The surface our binder covered was formed by two helical stretches and the loop between them, a patch where aromatic rings lay alongside charged side chains. It belonged to a saposin B-type domain-containing protein from Aspergillus.

Here is the target sequence: MAFCADCLAYVRDVDAMFRENGRAWANHQFFRYALDKSCRGQLLIRGHCPQYRRRFREQPGRYMTQLDRPYEACRAIAACK

And here is the minibinder we started from: MSPEEKEKKLDKRVLMALDYHDWLIPQLPDPKVVKELKEKVKIAMKLPYKEKREAHEEIQRLVKEAAPN

This is the structural model for those sequences.
């Protein structure tokens, strides 16, 4: 439960960065930046977000399109069932 | 939304954009360009919103020119 819930929170934080910039910067480099910046605070302390970040970085073209659907994104990396 | 609140939101957005470029700049191939652009970002972050926005647009253009294809 916590592993899936933390992934959902992580993806929501990543997506919030895209929303903040009006999605004009929807490119692979900004995605990598957002993945780095969102793995901090409580998510980092709980220890799971480096794993989410690593998995999402593997296919940025695939996962970047799923940020507005956190459950689908987290299922795709096997963090949620 | 008040004009002050709107400018604060826009300033936060430009700060994020500058932070993104600060994160990206060390990946550029020319170390002289990296040094110059990191200083530009440092100065830009301290500017009032309108000047900060203009500085960010210049930095964005220079990063694009310096990036490999």

Every structure and outcome here was computed rather than measured, with changes in binding reflecting how a model judged each variant's predicted interface.

At the start, the binder's first helix made most of the contact. Its R13 and M16 lay by the target's E20, A17 and Y20 met the target's loop residue W25, and D19 and W23 flanked the target's Y33. From the binder's third helix, H56 also reached W25. Each round edited the best design so far, and edits always refer to binder positions.

We began with M16E+D19N, which the prediction placed far below the starting design. M16 had rested against the target's M17, E20 and N21, while D19 had hydrogen-bonded to its Y33 and formed a salt bridge with its K37. Afterwards the model could not place the binder reliably. Putting an acid beside E20 and removing K37's charged partner could each have hurt, and this round did not separate them.

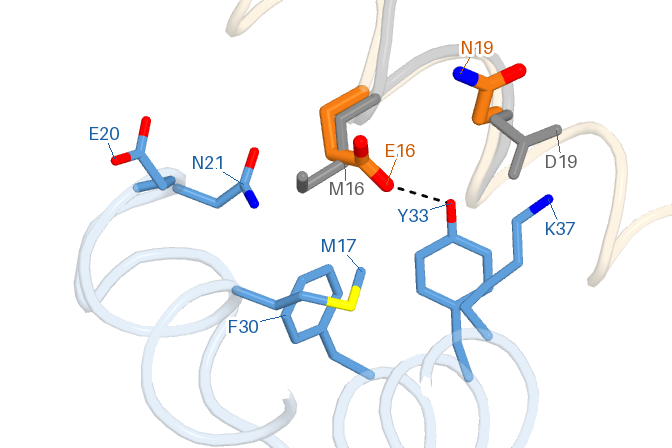
M16E+D19N near the target's M17, E20, N21, Y33 and K37, with old side chains gray, new ones orange and target residues blue. Only one of the repeated predictions is pictured each time, with dashes for its possible hydrogen bonds; the discussion ignores those that don't recur across predictions.

With Y20F, the predicted association seemed to improve. The tyrosine, in the middle of the contacting face, had touched the target's W25, Q29, F30 and Y33, and phenylalanine kept all but W25 in this model. The edit removed only a hydroxyl, so a plain hydrophobic ring probably suited these largely aromatic surroundings better. F20 was carried forward.

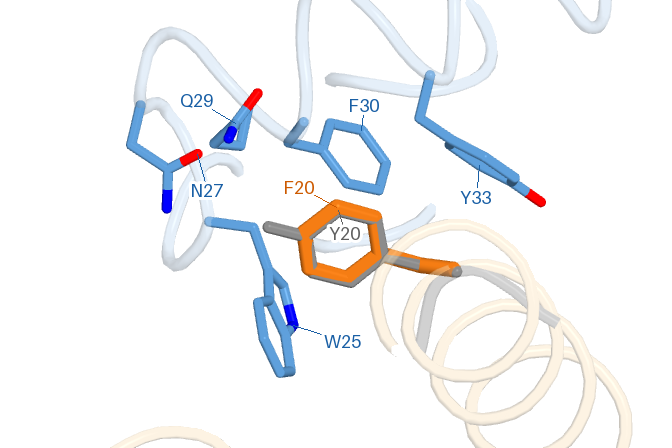
Y20F among the target's W25, Q29, F30 and Y33.

After H21M+W23V, predicted binding was sharply reduced, and no dependable bound arrangement emerged. The binder's H21 had made no consistent contact, but its W23 had lain against the target's R32 and Y33 and hydrogen-bonded to D36. Valine has neither that reach nor a side-chain donor, which made it the likelier culprit, though the methionine may have contributed.

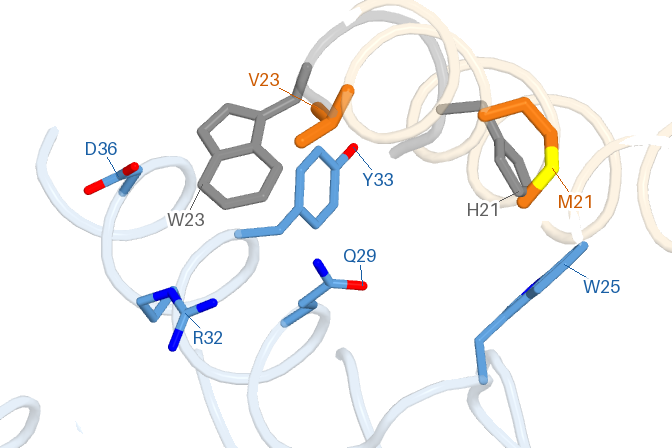
H21M+W23V with the target's W25, Q29, R32, Y33 and D36.

Next came K9Y+D30N+V63Y, and predicted binding went up. These positions sat in the binder's first helix, a loop and the third helix, respectively. None touched the target consistently before or after, so the contacts offered no explanation. All three edits were carried forward together.

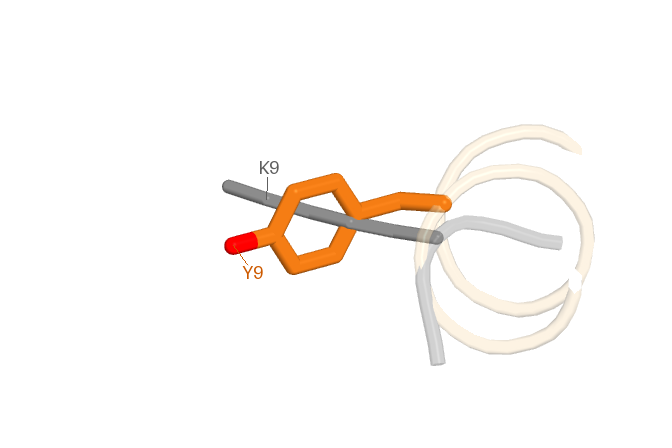
K9Y, with no target residue close enough to be drawn.

Following K12S+W23Y, the modelled complex showed badly impaired binding. Binder position 12, on the first helix, had no lasting contact as either lysine or serine. Tyrosine at 23 still hydrogen-bonded to the target's D36 and lay against Y33 and D36, but it no longer met R32. The smaller ring might have accounted for part of the drop.

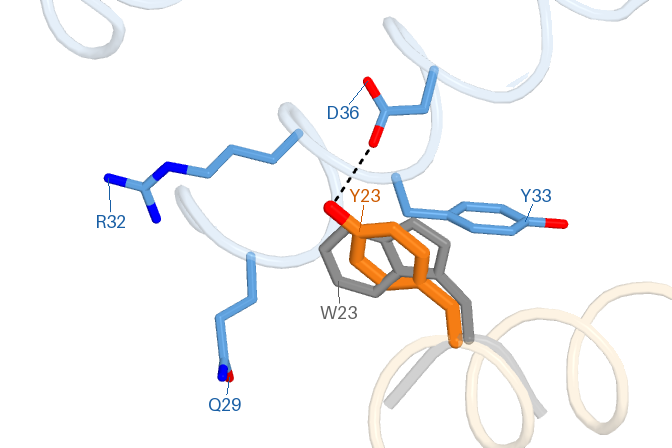
W23Y beside the target's Q29, R32, Y33 and D36.

The model ranked R13N+F20I+W23F far below the best design so far, and it found no convincing placement for the binder. R13 had hydrogen-bonded to the backbone of the target's E20, which a shorter asparagine might not reach. Isoleucine removed the ring that now touched the target's W25, Q29, F30 and Y33, and phenylalanine at 23 had no donor for D36. Any of these could have mattered.

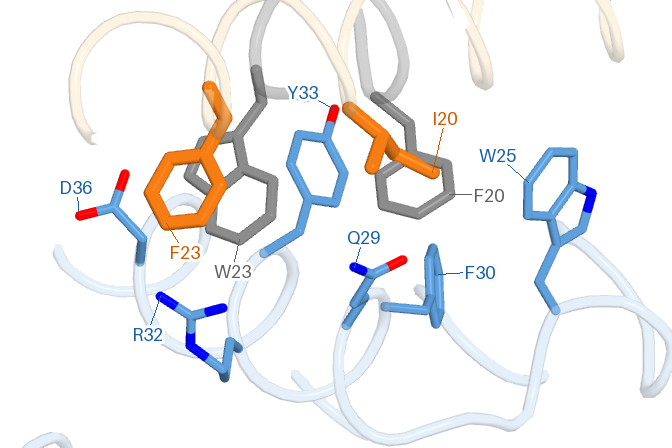
F20I and W23F with the target's W25, Q29, F30, R32, Y33 and D36.

With A17W+F20V+W23M, the predicted association seemed to deteriorate severely, again leaving no trustworthy structure of the complex. The binder's small A17 had sat against the target's W25, where a tryptophan may have been too bulky. Meanwhile, the rings at 20 and 23, both neighbors of the target's Y33, became aliphatic side chains. Greasy character alone was apparently not enough, though no single edit could be blamed.

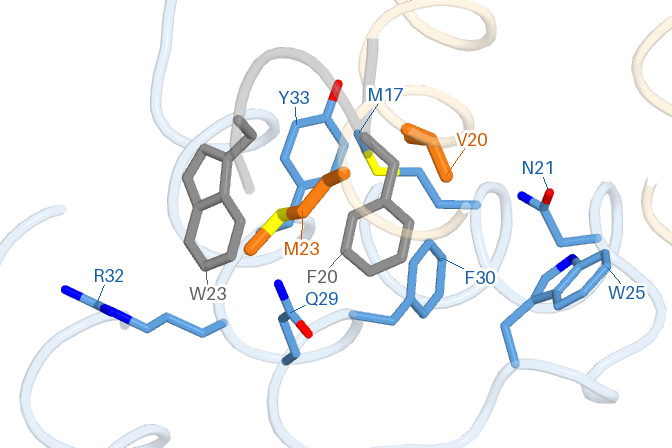
F20V and W23M with the target's W25, Q29, F30, R32 and Y33.

Binding after K12S+F20Y was predicted to be much weaker. The restored tyrosine kept the phenylalanine's neighbors and added a hydrogen bond to the backbone of the target's F30, while the binder's R13 gained contact with the target's N21. Position 12 stayed out of steady contact. So the contacts did not explain the fall, and more of them did not mean a better design.

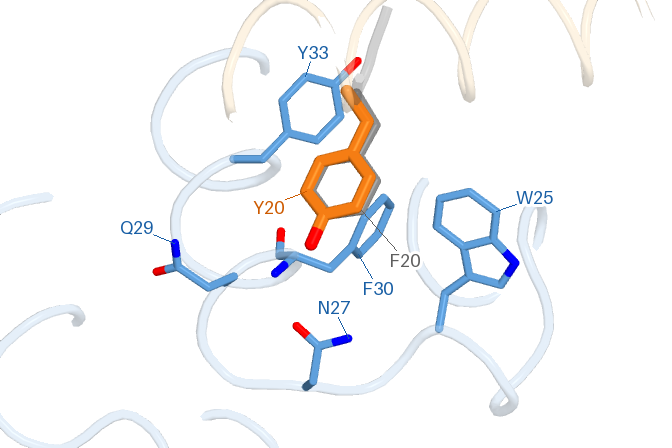
F20Y among the target's W25, N27, Q29, F30 and Y33.

For A17S+L24E+H56Q, predicted binding went down a long way. At binder position 17, serine lost alanine's contact with the target's W25 and only grazed N21. At 24, glutamate lost leucine's contact with the target's Q29. At 56, a faint touch on the target's W25 became a faint touch on its R23. Together, these polar replacements seemed to loosen the packing around the target's loop.

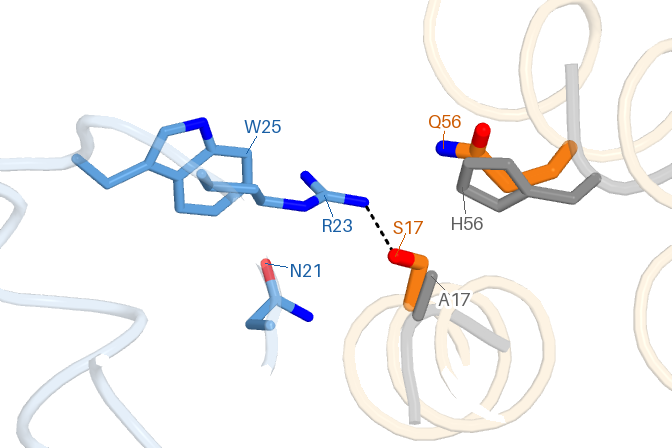
A17S and H56Q near the target's N21, R23 and W25.

Following W23Y on its own, the complex showed impaired binding in the prediction. Tyrosine preserved the hydrogen bond to the target's D36 and the contact with Y33, but again gave up R32. This suggested that a donor was only part of the job, and that tryptophan's broad double ring mattered too. The drop was smaller than when K12S had accompanied it.

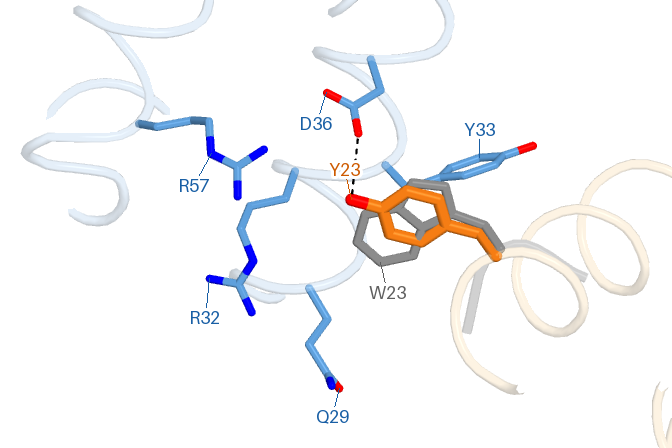
W23Y with the target's Q29, R32, Y33, D36 and R57.

The prediction for K12E+H56K fell far below that for the best design so far. Lysine at 56 lost the histidine's marginal contact with the target's W25, and position 12 had no steady partner either way. Such small contact changes explained little. Reversing a charge near the target's acidic E20 might have been repulsive, but that edit was not isolated.

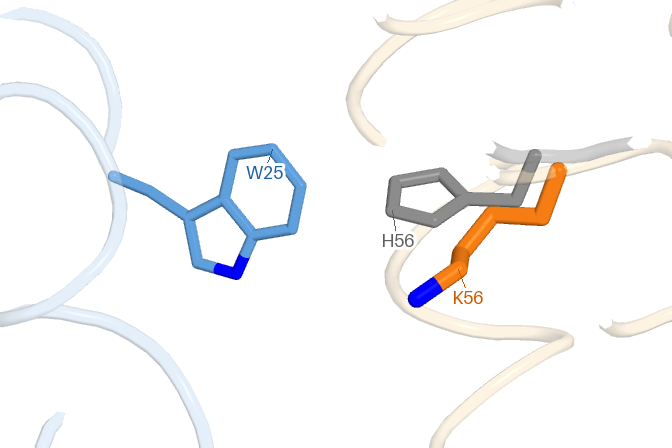
H56K near the target's W25.

With F20Y alone, the modelled association seemed to deteriorate. The tyrosine touched the target's Q29, F30 and Y33 and hydrogen-bonded to the backbone of F30, but it lost W25. This mirrored the earlier gain from Y20F. Perhaps the hydroxyl cost more to accommodate than its hydrogen bond repaid.

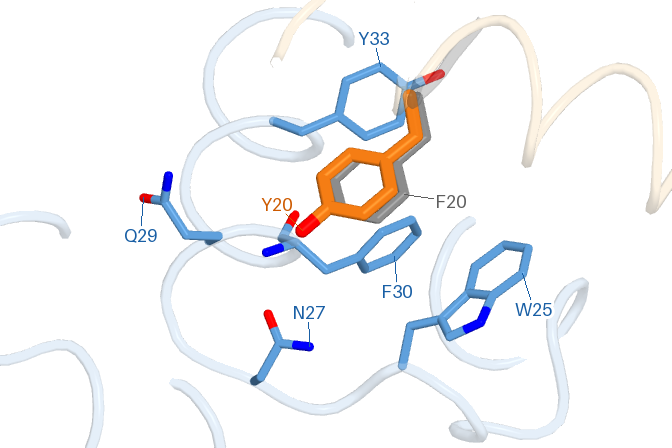
F20Y beside the target's W25, Q29, F30 and Y33.

After K12S alone, predicted binding was reduced. Neither side chain held a steady contact, so the structures gave no direct reason. A longer-range attraction between lysine and the target's E20 was one possibility. The result also fitted the steeper drops seen when K12S had joined W23Y or F20Y.

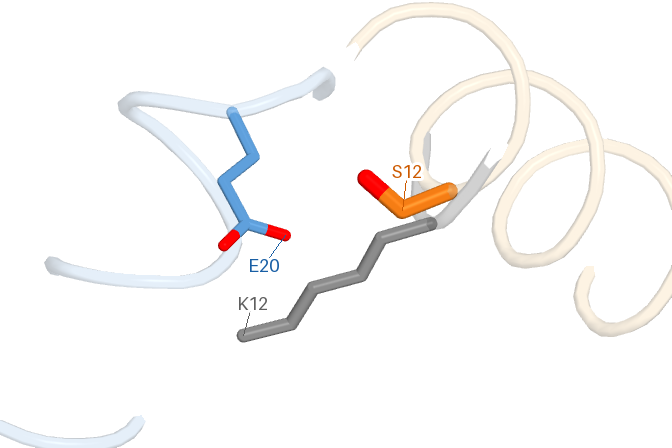
K12S near the target's E20.

For F20Y+Q60K, predicted binding went down. The tyrosine lay against the target's Q29, F30 and Y33, this time with neither the W25 contact nor the backbone hydrogen bond. On the binder's third helix, Q60 had just brushed W25, and lysine did not. Since F20Y had also lost ground by itself, we learned little about Q60K.

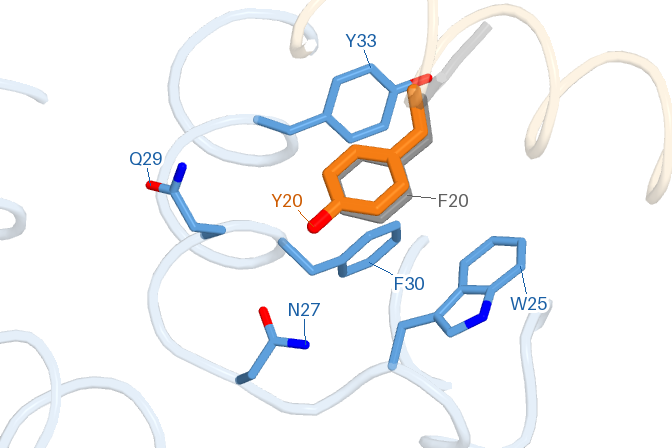
F20Y with the target's W25, N27, Q29, F30 and Y33.

Following Y9K+H56M, the modelled complex showed improved binding. Position 9 returned to its original lysine, still without steady contact, and methionine at 56 gave up the histidine's light touch on the target's W25. The gain in contact came elsewhere, as the binder's K12 formed a salt bridge with the target's E20. The edits may have acted indirectly, and neither could be credited alone. Both were carried forward.

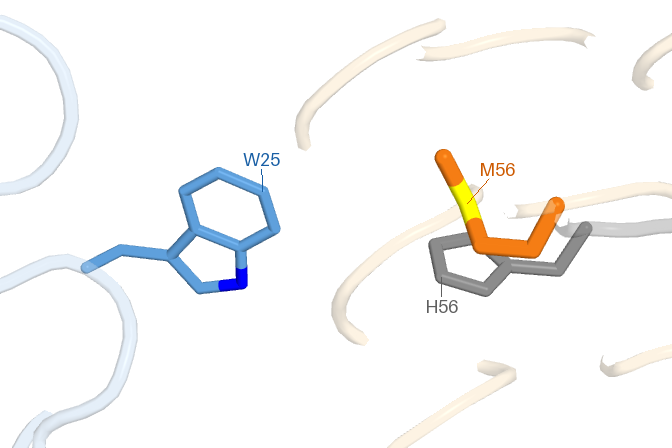
H56M near the target's W25.

On this new background, the model placed K12S+W23Y below the best design so far. Serine traded the salt bridge with the target's E20 for a hydrogen bond. Tyrosine kept the target's Y33 and D36 but lost R32, and the binder's Q27 lost its hydrogen bond to the target's Q29. The shorter side chains seemed to offer only partial substitutes.

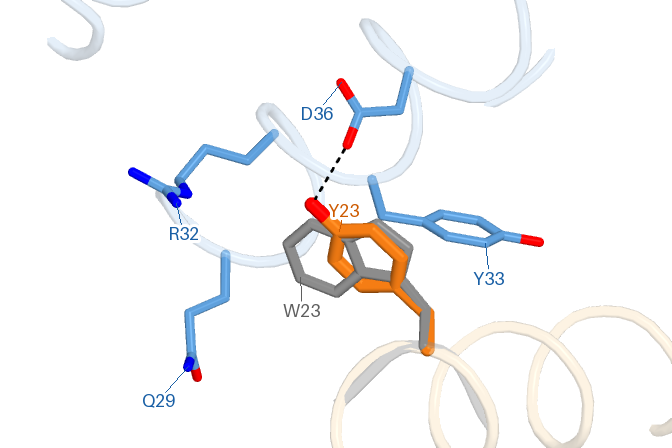
W23Y next to the target's Q29, R32, Y33 and D36.

With W23Y alone on that same background, the predicted association again seemed to deteriorate. The hydrogen bond to the target's D36 survived, but the R32 contact disappeared, as did the bond from the binder's Q27 to the target's Q29. Those losses therefore did not require K12S, and tryptophan stayed.

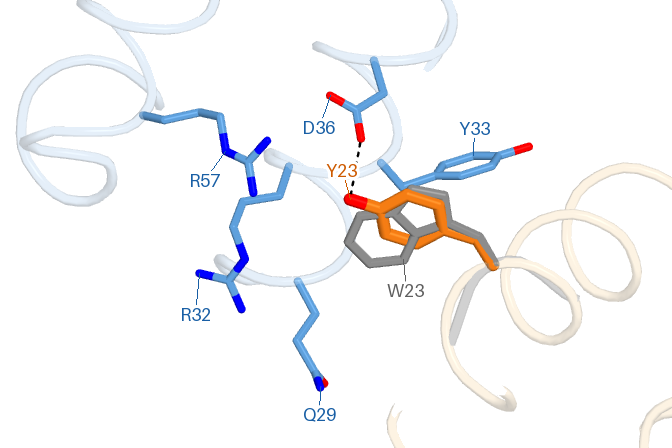
W23Y among the target's Q29, R32, Y33, D36 and R57.

The best design overall was the one produced by Y9K+H56M. It differed from the start by Y20F+D30N+H56M+V63Y, and it had a confidently modelled interface and far better predicted binding.

Its sequence was: MSPEEKEKKLDKRVLMALDFHDWLIPQLPNPKVVKELKEKVKIAMKLPYKEKREAMEEIQRLYKEAAPN

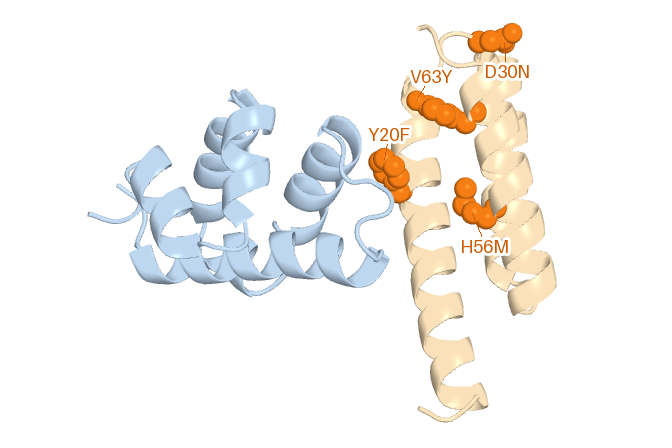
The whole final complex, with the target pale blue, the binder pale orange and the side chains that differ from the start as orange spheres.

So what did this target want? The predictions favored one helix presenting two aromatic side chains. At binder position 20, they preferred phenylalanine, set among the target's W25, Q29, F30 and Y33. At 23, they preferred tryptophan, broad enough to span the target's R32 and Y33 while donating a hydrogen bond to D36. They also favored lysine at 12, which ended up paired with the target's E20.

The supporting positions were less certain, having been edited only in combination or not at all. The best design kept R13 reaching the backbone of the target's E20, a hydrophobic M16 against its M17 and F30, and an acidic D19 for its Y33 and K37. The binder's small A17, along with H21 and Q60, bordered the target's W25, while L24 and Q27 met its Q29.

The predictions argued against tyrosine at 20 or 23 and serine at 12. More tentatively, they disfavored removing either aromatic ring, crowding position 17, or placing acids at 12, 16 or 24.